# A nanobody against a bacterial DUF488 protein

The surface we are looking at belongs to a bacterial DUF488 family protein. A loop offers exposed backbone and nonpolar side chains, a neighbouring helix presents glutamates, leucines and a lysine, and further charged residues lie around them. Our binder, a nanobody, covers this patch with its three CDR loops.

Here is the target: MSSRARTGEKARKRASTARKTSPQRRTLIRVKRAYDPPEAEDGIRILIDRLWPRGVTKAKLAADAWPRELTPSTALRKWYRHDAAQFPEFRRRYLAELAGHEEALAELRKLVRGKRATLVTATRALDCSHAQVLREVLAGKARAGSVRS

And here is the starting design: QVQLQESGGGLEQAGDSLRLSCAASGLSLDSYGMGWFRQAPGKEREFVAYIDLFGDTTYYTNSVKGRFTISRDNAKNTVYLQMNSLKPEDTAVYYCARTLNPRRPYSEEEYNYWGQGTQVTVSS

Predicted structure:
Amino acid sequence: MSSRARTGEKARKRASTARKTSPQRRTLIRVKRAYDPPEAEDGIRILIDRLWPRGVTKAKLAADAWPRELTPSTALRKWYRHDAAQFPEFRRRYLAELAGHEEALAELRKLVRGKRATLVTATRALDCSHAQVLREVLAGKARAGSVRS
Amino acid sequence: QVQLQESGGGLEQAGDSLRLSCAASGLSLDSYGMGWFRQAPGKEREFVAYIDLFGDTTYYTNSVKGRFTISRDNAKNTVYLQMNSLKPEDTAVYYCARTLNPRRPYSEEEYNYWGQGTQVTVSS
Repeated sequence: MSSRARTGEKARKRASTARKTSPQRRTLIRVKRAYDPPEAEDGIRILIDRLWPRGVTKAKLAADAWPRELTPSTALRKWYRHDAAQFPEFRRRYLAELAGHEEALAELRKLVRGKRATLVTATRALDCSHAQVLREVLAGKARAGSVRS
Repeated sequence: QVQLQESGGGLEQAGDSLRLSCAASGLSLDSYGMGWFRQAPGKEREFVAYIDLFGDTTYYTNSVKGRFTISRDNAKNTVYLQMNSLKPEDTAVYYCARTLNPRRPYSEEEYNYWGQGTQVTVSS
């Protein structure tokens, strides 16, 4: 009652290997708070706050990139109070801001393409934050500007 | 448009020092890491030095360790390569470049903006 591993393992290994050659390799983008410890699985760590997170050392933040022009403008940040009622309008305005930075956005897409990356922010409300919007744009699930024009 | 412009190249004697500059326009250098590469005649372009976005972490190819120092001045939007104790084998066109992947600083394919290069020639 001992030979199960032999029969199933070989078949799965071959099928798994064949599927890894498929043309679409995934960009894996996470969102994480700046106050959480860096981990190896974070991959490329990208600070996406316009201002440095209060009380976080360079070693703890461990940022590999800080593309400030892709963060929400100061005016938009001050307008947004991080409540769910504002988020759809915040998202629309932030997507419009990102349309003004197509070259910088293309560079960030190239950096994260086919890799693990983590967007790092001091924001507590991650689910209704600019980090989620930018993650959607980088993953191809939203477009900068949100409208064809 | 993003432009990187190297300067400071020239003809030197072995043992001399030279400082290269890389100034950026249309791009702030404080967002990403920067590197220097060089290409000798008939050879592939090779990694020389890397500096991270903060100026804290540097890497060097073995042949230049202890002789070359990379630095940055973000207020001037400029990266430098101080080259001391020059040798004839340092003769090359030197390029600065901005990396998108600081975890692979020696891999030229991870760099996206390149300067036009500055010639450094070191005679015996």

All structures and binding effects come from computation rather than measurement. Numbering runs sequentially along each chain, without an antibody scheme. Substituted residues are always the binder's, and the partners they touch are the target's. Each variant is built on the working design, the best so far.

## The target's loop and neighbouring helix

We begin with alanine in place of Leu53, which rests on Ala65 and Trp66, and phenylalanine in place of Leu100, which lies against Glu107, Lys110 and Leu111. Against the working design, this variant loses heavily on predicted affinity. It has no reliable pose; a cavity under CDR2 or crowding at CDR3 could be responsible.

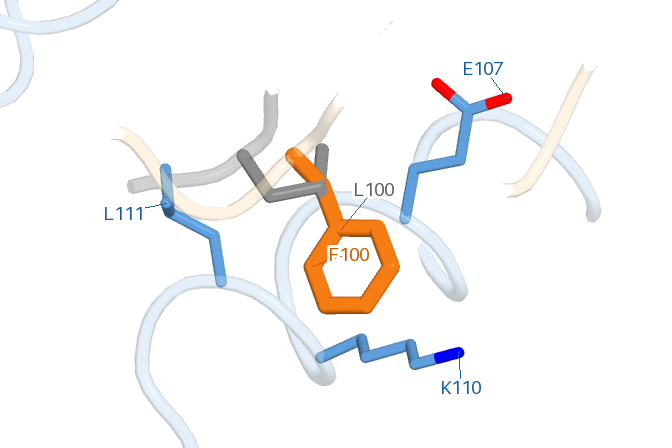
Phenylalanine (orange) in place of Leu100 (gray), with target Glu107, Lys110 and Leu111 (blue). These views use one predicted model apiece and draw its polar contacts as dashes; only those that persist from model to model count as bonds in the text.

Next come glycine in place of both Asp56 and Arg103, and histidine in place of Asn112. Asp56 pairs with Lys58, while Asn112 grazes Glu107 and Lys110. Arg103 pairs with Asp64, covers Ile44 and hydrogen-bonds to the Gly43 backbone. When these substitutions enter the working design, predicted binding declines sharply. The pose is uncertain, but two glycines plausibly remove contacts and loosen the loops.

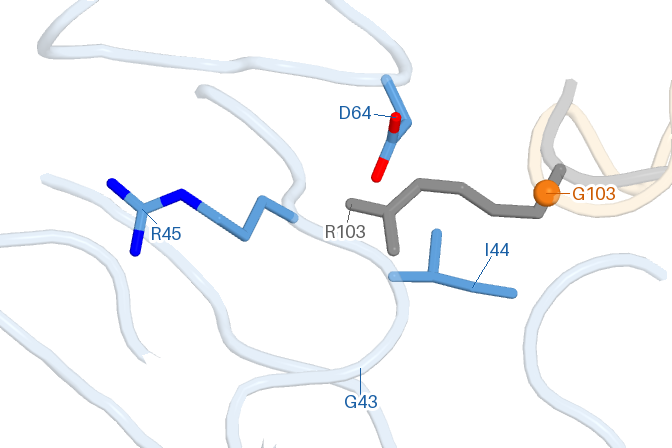
Glycine in place of Arg103, with target Gly43, Ile44 and Asp64.

Now take threonine in place of Ser31, tyrosine in place of Arg103 and asparagine in place of Glu110. Ser31 hydrogen-bonds to Trp66's backbone through its own backbone and its hydroxyl, Arg103 covers Ile44, and Glu110 pairs with Lys115. Versus the working design, this is predicted to be much the weaker binder. Without a trustworthy pose, we cannot assign a cause.

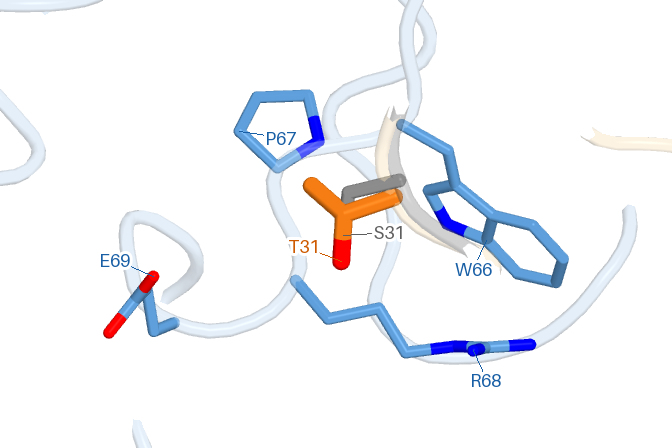
Threonine in place of Ser31, with target Trp66 and Arg68.

Consider phenylalanine in place of Tyr32 and alanine in place of Leu53, both positions touching Ala65. As far as modelled binding goes, the pair is strongly detrimental. No clear arrangement emerges, though trimming both side chains may leave the target's loop poorly covered.

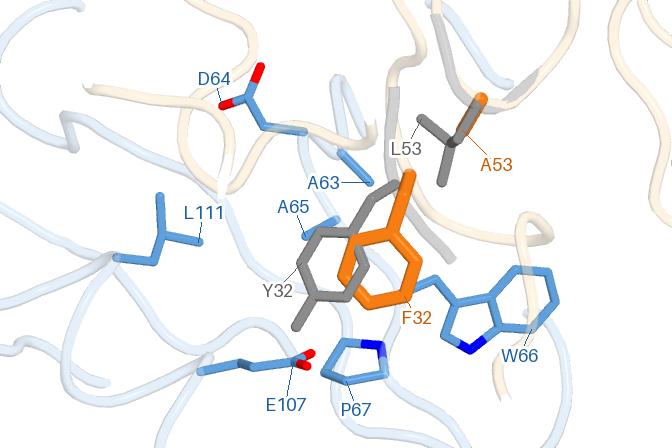
Phenylalanine in place of Tyr32 and alanine in place of Leu53, overlaid on the working pose by target Ala65.

We put arginine in place of Ser31, Trp66's partner, and leucine in place of Tyr113, which hydrogen-bonds to Glu103 and Glu107. One would expect this variant to bind far more weakly than the working design. Its contacts are unresolved, but a leucine side chain cannot hydrogen-bond to those glutamates, which may contribute.

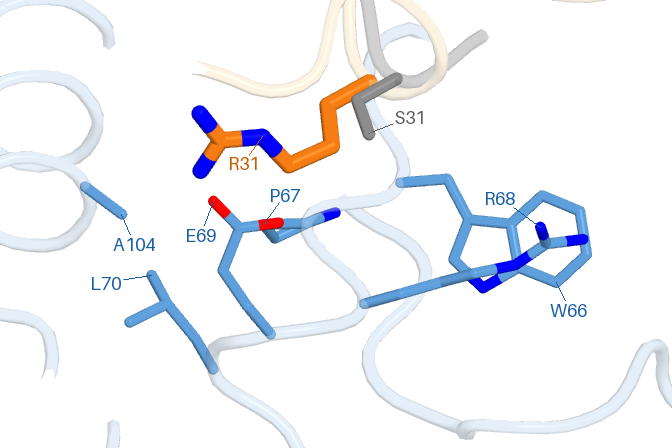
Arginine in place of Ser31, with target Trp66 and Glu69.

This variant has glycine in place of Ser31 and proline in place of Leu53, both at Trp66, plus leucine in place of Arg98, which forms a salt bridge with Glu107. It loses by a wide margin on computed affinity. The model cannot place it confidently; altered loop shapes and the missing charge are both candidates.

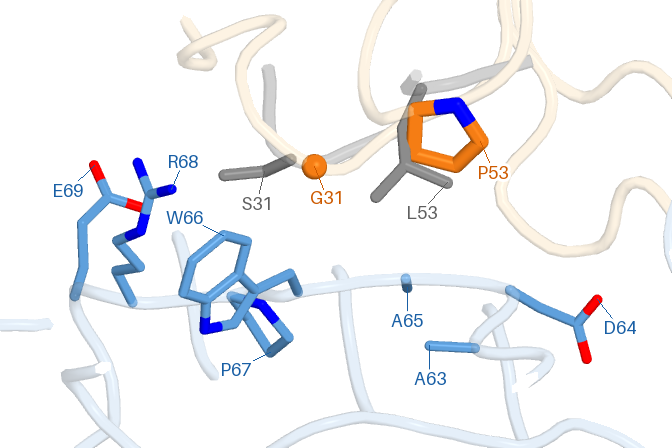
Glycine in place of Ser31 and proline in place of Leu53, with target Ala65 and Trp66.

## The helix glutamates and the loop around Trp66

Now we have tyrosine in place of both Ser31 and Asn112, and arginine in place of Tyr113. The serine bonds to Trp66, the asparagine skims the helix, and Tyr113 engages Glu103 and Glu107. With these introduced, predicted binding holds about steady, and the working design stays.

Arg113 forms salt bridges with both glutamates, Tyr112 leans on Glu107, and Tyr31 trades its hydrogen bonds for packing against Trp66 and Arg68. Elsewhere, binder Leu100 gains target Leu108, but binder Asp30 loses its bridge to Arg68, and binder Tyr32 and Leu53 leave Ala65. Gains on the helix seem to offset losses on the loop.

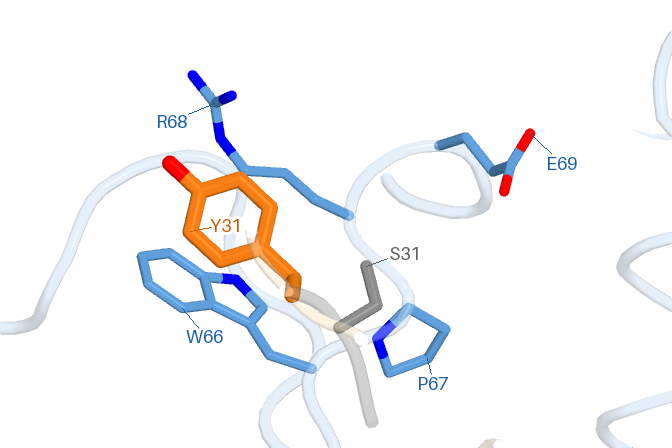
Tyrosine in place of Ser31, with target Trp66 and Arg68.

Take phenylalanine in place of Tyr32, glutamine in place of Leu100 and lysine in place of Pro102. The originals touch Ala65, the helix and Asp64, respectively. The variant is predicted to be a far weaker binder than the working design. It finds no dependable pose, perhaps because CDR3 gives up both nonpolar packing and proline's stiffness.

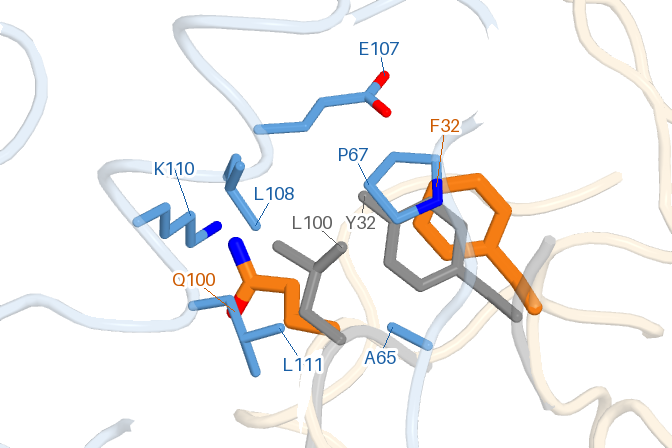
Glutamine in place of Leu100 and phenylalanine in place of Tyr32, overlaid on the working pose by target Ala65 and Leu111.

Next are aspartate in place of Ser31, leucine in place of Phe54 and tyrosine in place of Arg98. Phe54 sits against Trp52 and Lys58, while the others hold Trp66 and Glu107. For predicted binding, the combination is highly detrimental. The geometry is unclear, though losing an aromatic face and a charge pair could each matter.

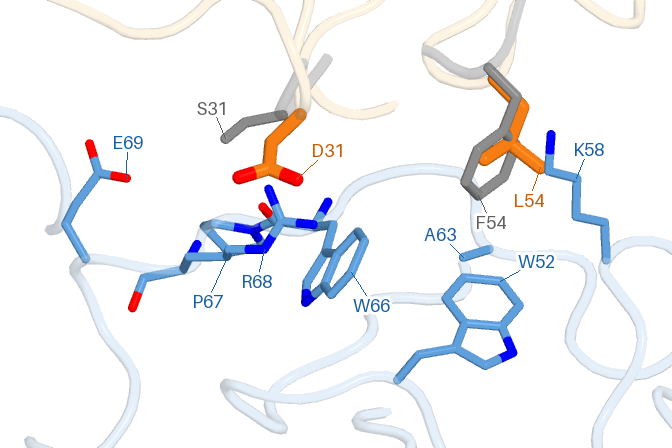
Aspartate in place of Ser31 and leucine in place of Phe54, overlaid on the working pose by target Trp52 and Trp66.

What about glutamine in place of Asp30, which pairs with Arg68, and lysine in place of Tyr113, which bonds to Glu103 and Glu107? One would expect binding about as tight as before, and neither substitution is kept.

Gln30 hydrogen-bonds to Arg68, and Lys113 makes a salt bridge with Glu107. Binder Ser31 and Asn112 gain hydrogen bonds to Glu69 and Glu107, respectively; binder Asp56 presses against Lys58, and binder Arg103 slips off Ile44. Apparently these exchanges of polar contacts roughly cancel.

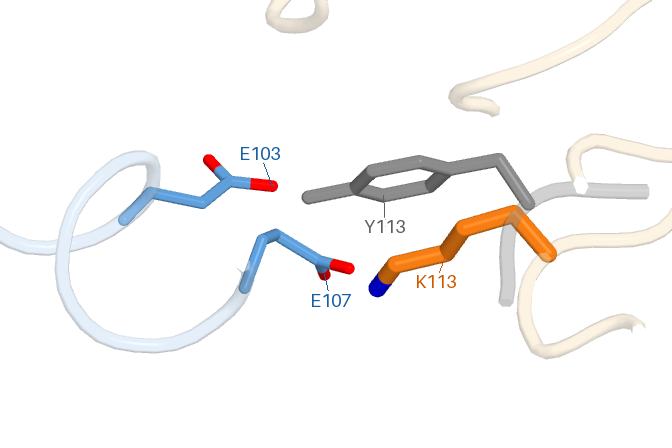
Lysine in place of Tyr113, with target Glu103 and Glu107.

## Around target Trp52, Lys58 and Ala65

Here we put threonine in place of Phe54, glycine in place of Arg98 and alanine in place of Pro102, whose partners include Trp52, Glu107 and Asp64, respectively. Against the working design, the variant loses badly on predicted affinity. No pose is convincing; all three side chains shrink, so lost contact is a reasonable guess.

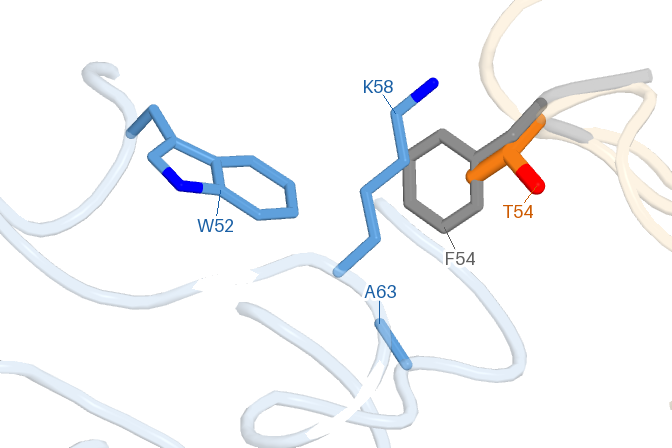
Threonine in place of Phe54, overlaid on the working pose by target Trp52 and Lys58.

Then come glycine in place of Asp56, tyrosine in place of Arg98 and lysine in place of Pro102, which respectively meet Lys58, Glu107 and Asp64. When they go in, computed binding declines steeply. We have no firm pose, but removing the charges behind two salt bridges may be costly.

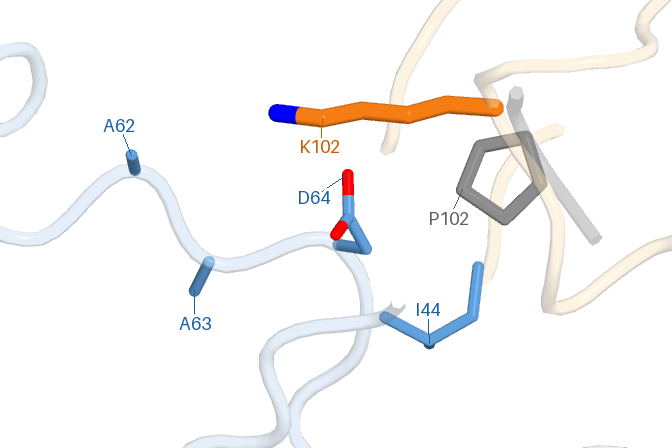
Lysine in place of Pro102, overlaid on the working pose by target Ile44 and Asp64.

Consider arginine in place of Ser31, at Trp66, with methionine in place of Phe54, at Trp52 and Lys58. Versus the working design, this is modelled as much the weaker binder. Its placement is uncertain; flexible methionine may be a poor stand-in for a flat ring, though the arginine could equally be responsible.

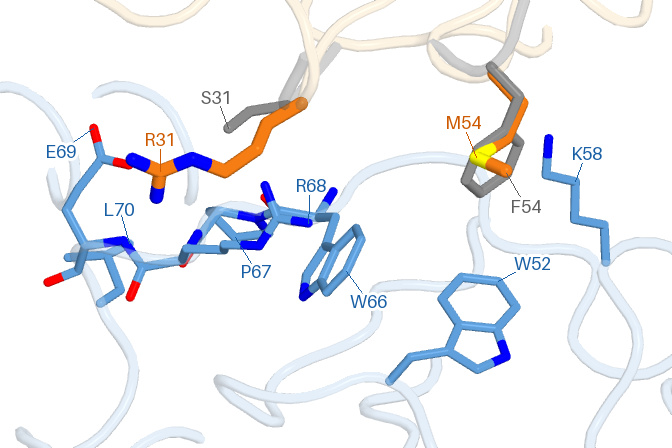
Arginine in place of Ser31 and methionine in place of Phe54, overlaid on the working pose by target Trp52 and Trp66.

Now we have histidine in place of Ser31 and tyrosine in place of Leu53, both touching Trp66, with serine in place of Arg103, over Ile44. As far as predicted binding goes, this is detrimental. Lacking reliable contacts, we can only suspect crowding at the loop or an uncovered Ile44.

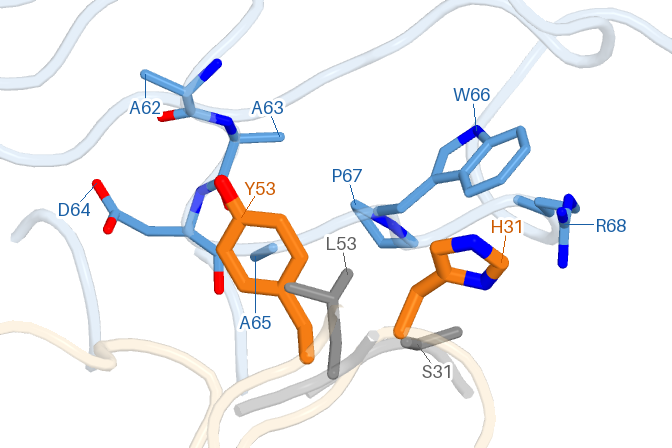
Histidine in place of Ser31 and tyrosine in place of Leu53, overlaid on the working pose by target Ala65 and Trp66.

## Around target Ile44, Leu111 and Lys115

Take glutamate in place of Tyr32, which rests on Ala65, and glutamine in place of Glu110, which pairs with Lys115. One would expect this variant to bind much more weakly. The pose is unsettled, but plausibly one substitution brings charge into nonpolar surroundings while the other removes a useful charge.

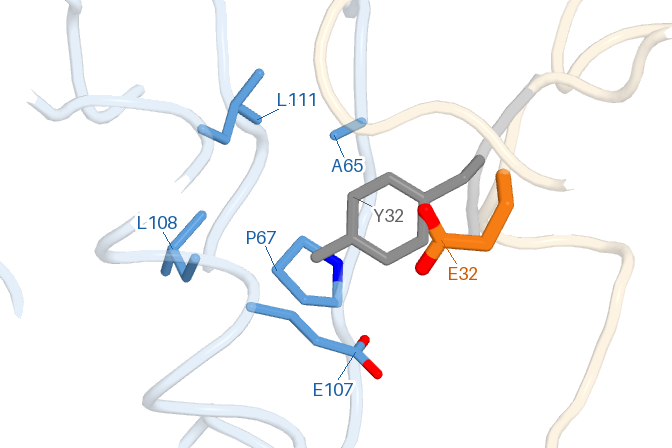
Glutamate in place of Tyr32, overlaid on the working pose by target Ala65 and Leu111.

Next is tryptophan in place of Leu100, on the helix, with lysine in place of Arg103, at Gly43, Ile44 and Asp64. Against the working design, it loses on predicted affinity. No secure pose explains this, although tryptophan may be too bulky here.

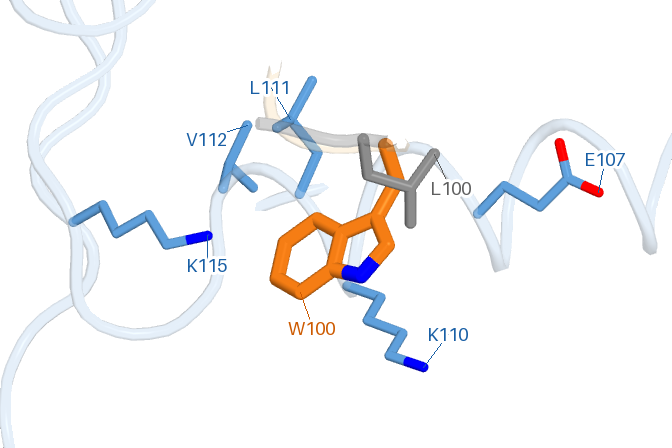
Tryptophan in place of Leu100, overlaid on the working pose by target Lys110 and Leu111.

We put threonine in place of Ser28, which has no steady partner, alanine in place of Ser31, at Trp66, and leucine in place of Arg103, at Gly43, Ile44 and Asp64. When these are introduced, predicted binding improves greatly, and this becomes the working design.

The pose shifts. Leu103 gives up arginine's polar bonds and lies against Arg14, Gly43 and Ile44. Ala31 keeps the backbone-to-backbone bond with Trp66, and Thr28 just brushes Glu69. Binder Leu27 reaches Glu107, binder Leu100 leaves Leu111 and gains a backbone hydrogen bond with Lys115, and binder Tyr113 swaps its bond to Glu103 for one to Lys110. Leucine may suit the nonpolar Ile44 better than arginine does, but no substitution can take the credit alone.

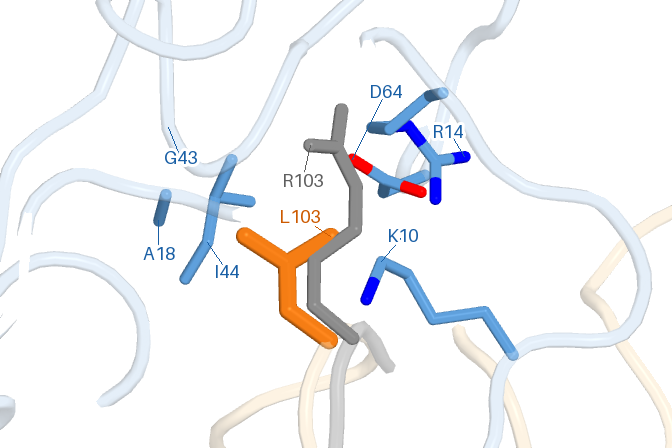
Leucine in place of Arg103, with the old binder overlaid on the new pose by target Arg14, Gly43 and Ile44.

Now take valine in place of Thr99, which only grazes Leu111, and alanine in place of Glu108, which has no steady partner. Versus the working design, this variant is predicted to be the stronger binder, and both substitutions are kept. The pose shifts again, yet Val99 still only grazes Leu111 and Ala108 finds no lasting contact. Their contacts do not explain the gain; an effect on CDR3's shape is possible.

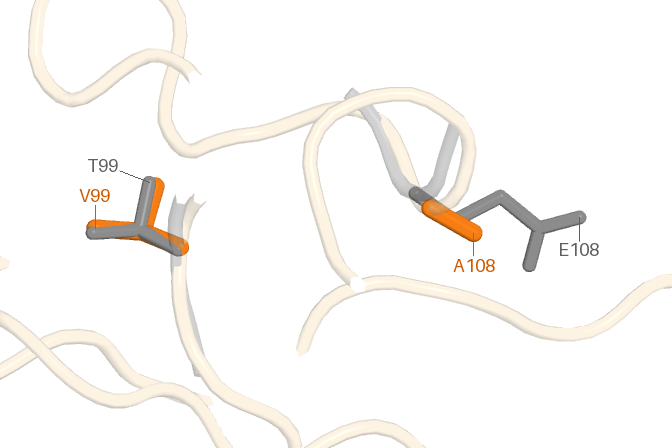
Valine in place of Thr99 and alanine in place of Glu108, with no target residue near enough to draw.

## The whole interface

That variant is the best overall. It carries Thr28, Ala31, Val99, Leu103 and Ala108, has a confidently modelled interface, and is predicted to bind far better than the start.

Its sequence is: QVQLQESGGGLEQAGDSLRLSCAASGLTLDAYGMGWFRQAPGKEREFVAYIDLFGDTTYYTNSVKGRFTISRDNAKNTVYLQMNSLKPEDTAVYYCARVLNPLRPYSAEEYNYWGQGTQVTVSS

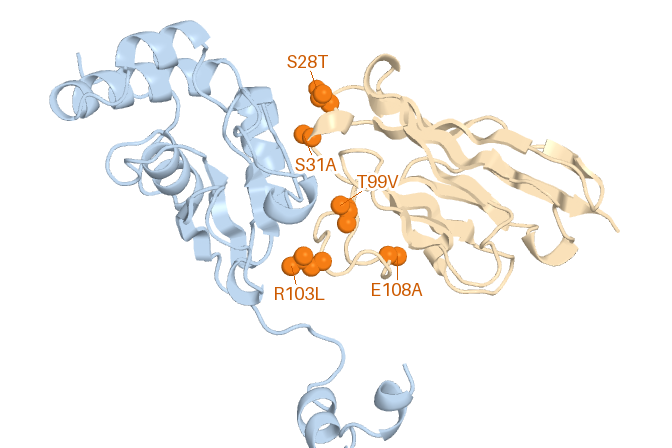
The final complex, with the target pale blue, the binder pale orange and the substituted side chains as orange spheres.

So what does this target want? The predictions favor nonpolar cover: binder Tyr32 and Leu53 over target Ala65, aromatic Phe54 against target Trp52 and Trp66, Leu27 and Leu100 along the target's helix, and Pro102 and Leu103 over target Ile44. At binder position 31, alanine suffices for the backbone bond to Trp66. They also favor polar partners for the target's charges: acidic Asp56 for Lys58, and basic Arg98 plus a hydrogen-bond donor at position 113 for Glu107.

They argue against shrinking binder Leu53, removing Phe54's ring, enlarging Leu100, replacing Pro102 or neutralizing Asp56 and Arg98. Each of those substitutions comes in combination with others, so treat them as warnings that single substitutions would need to confirm.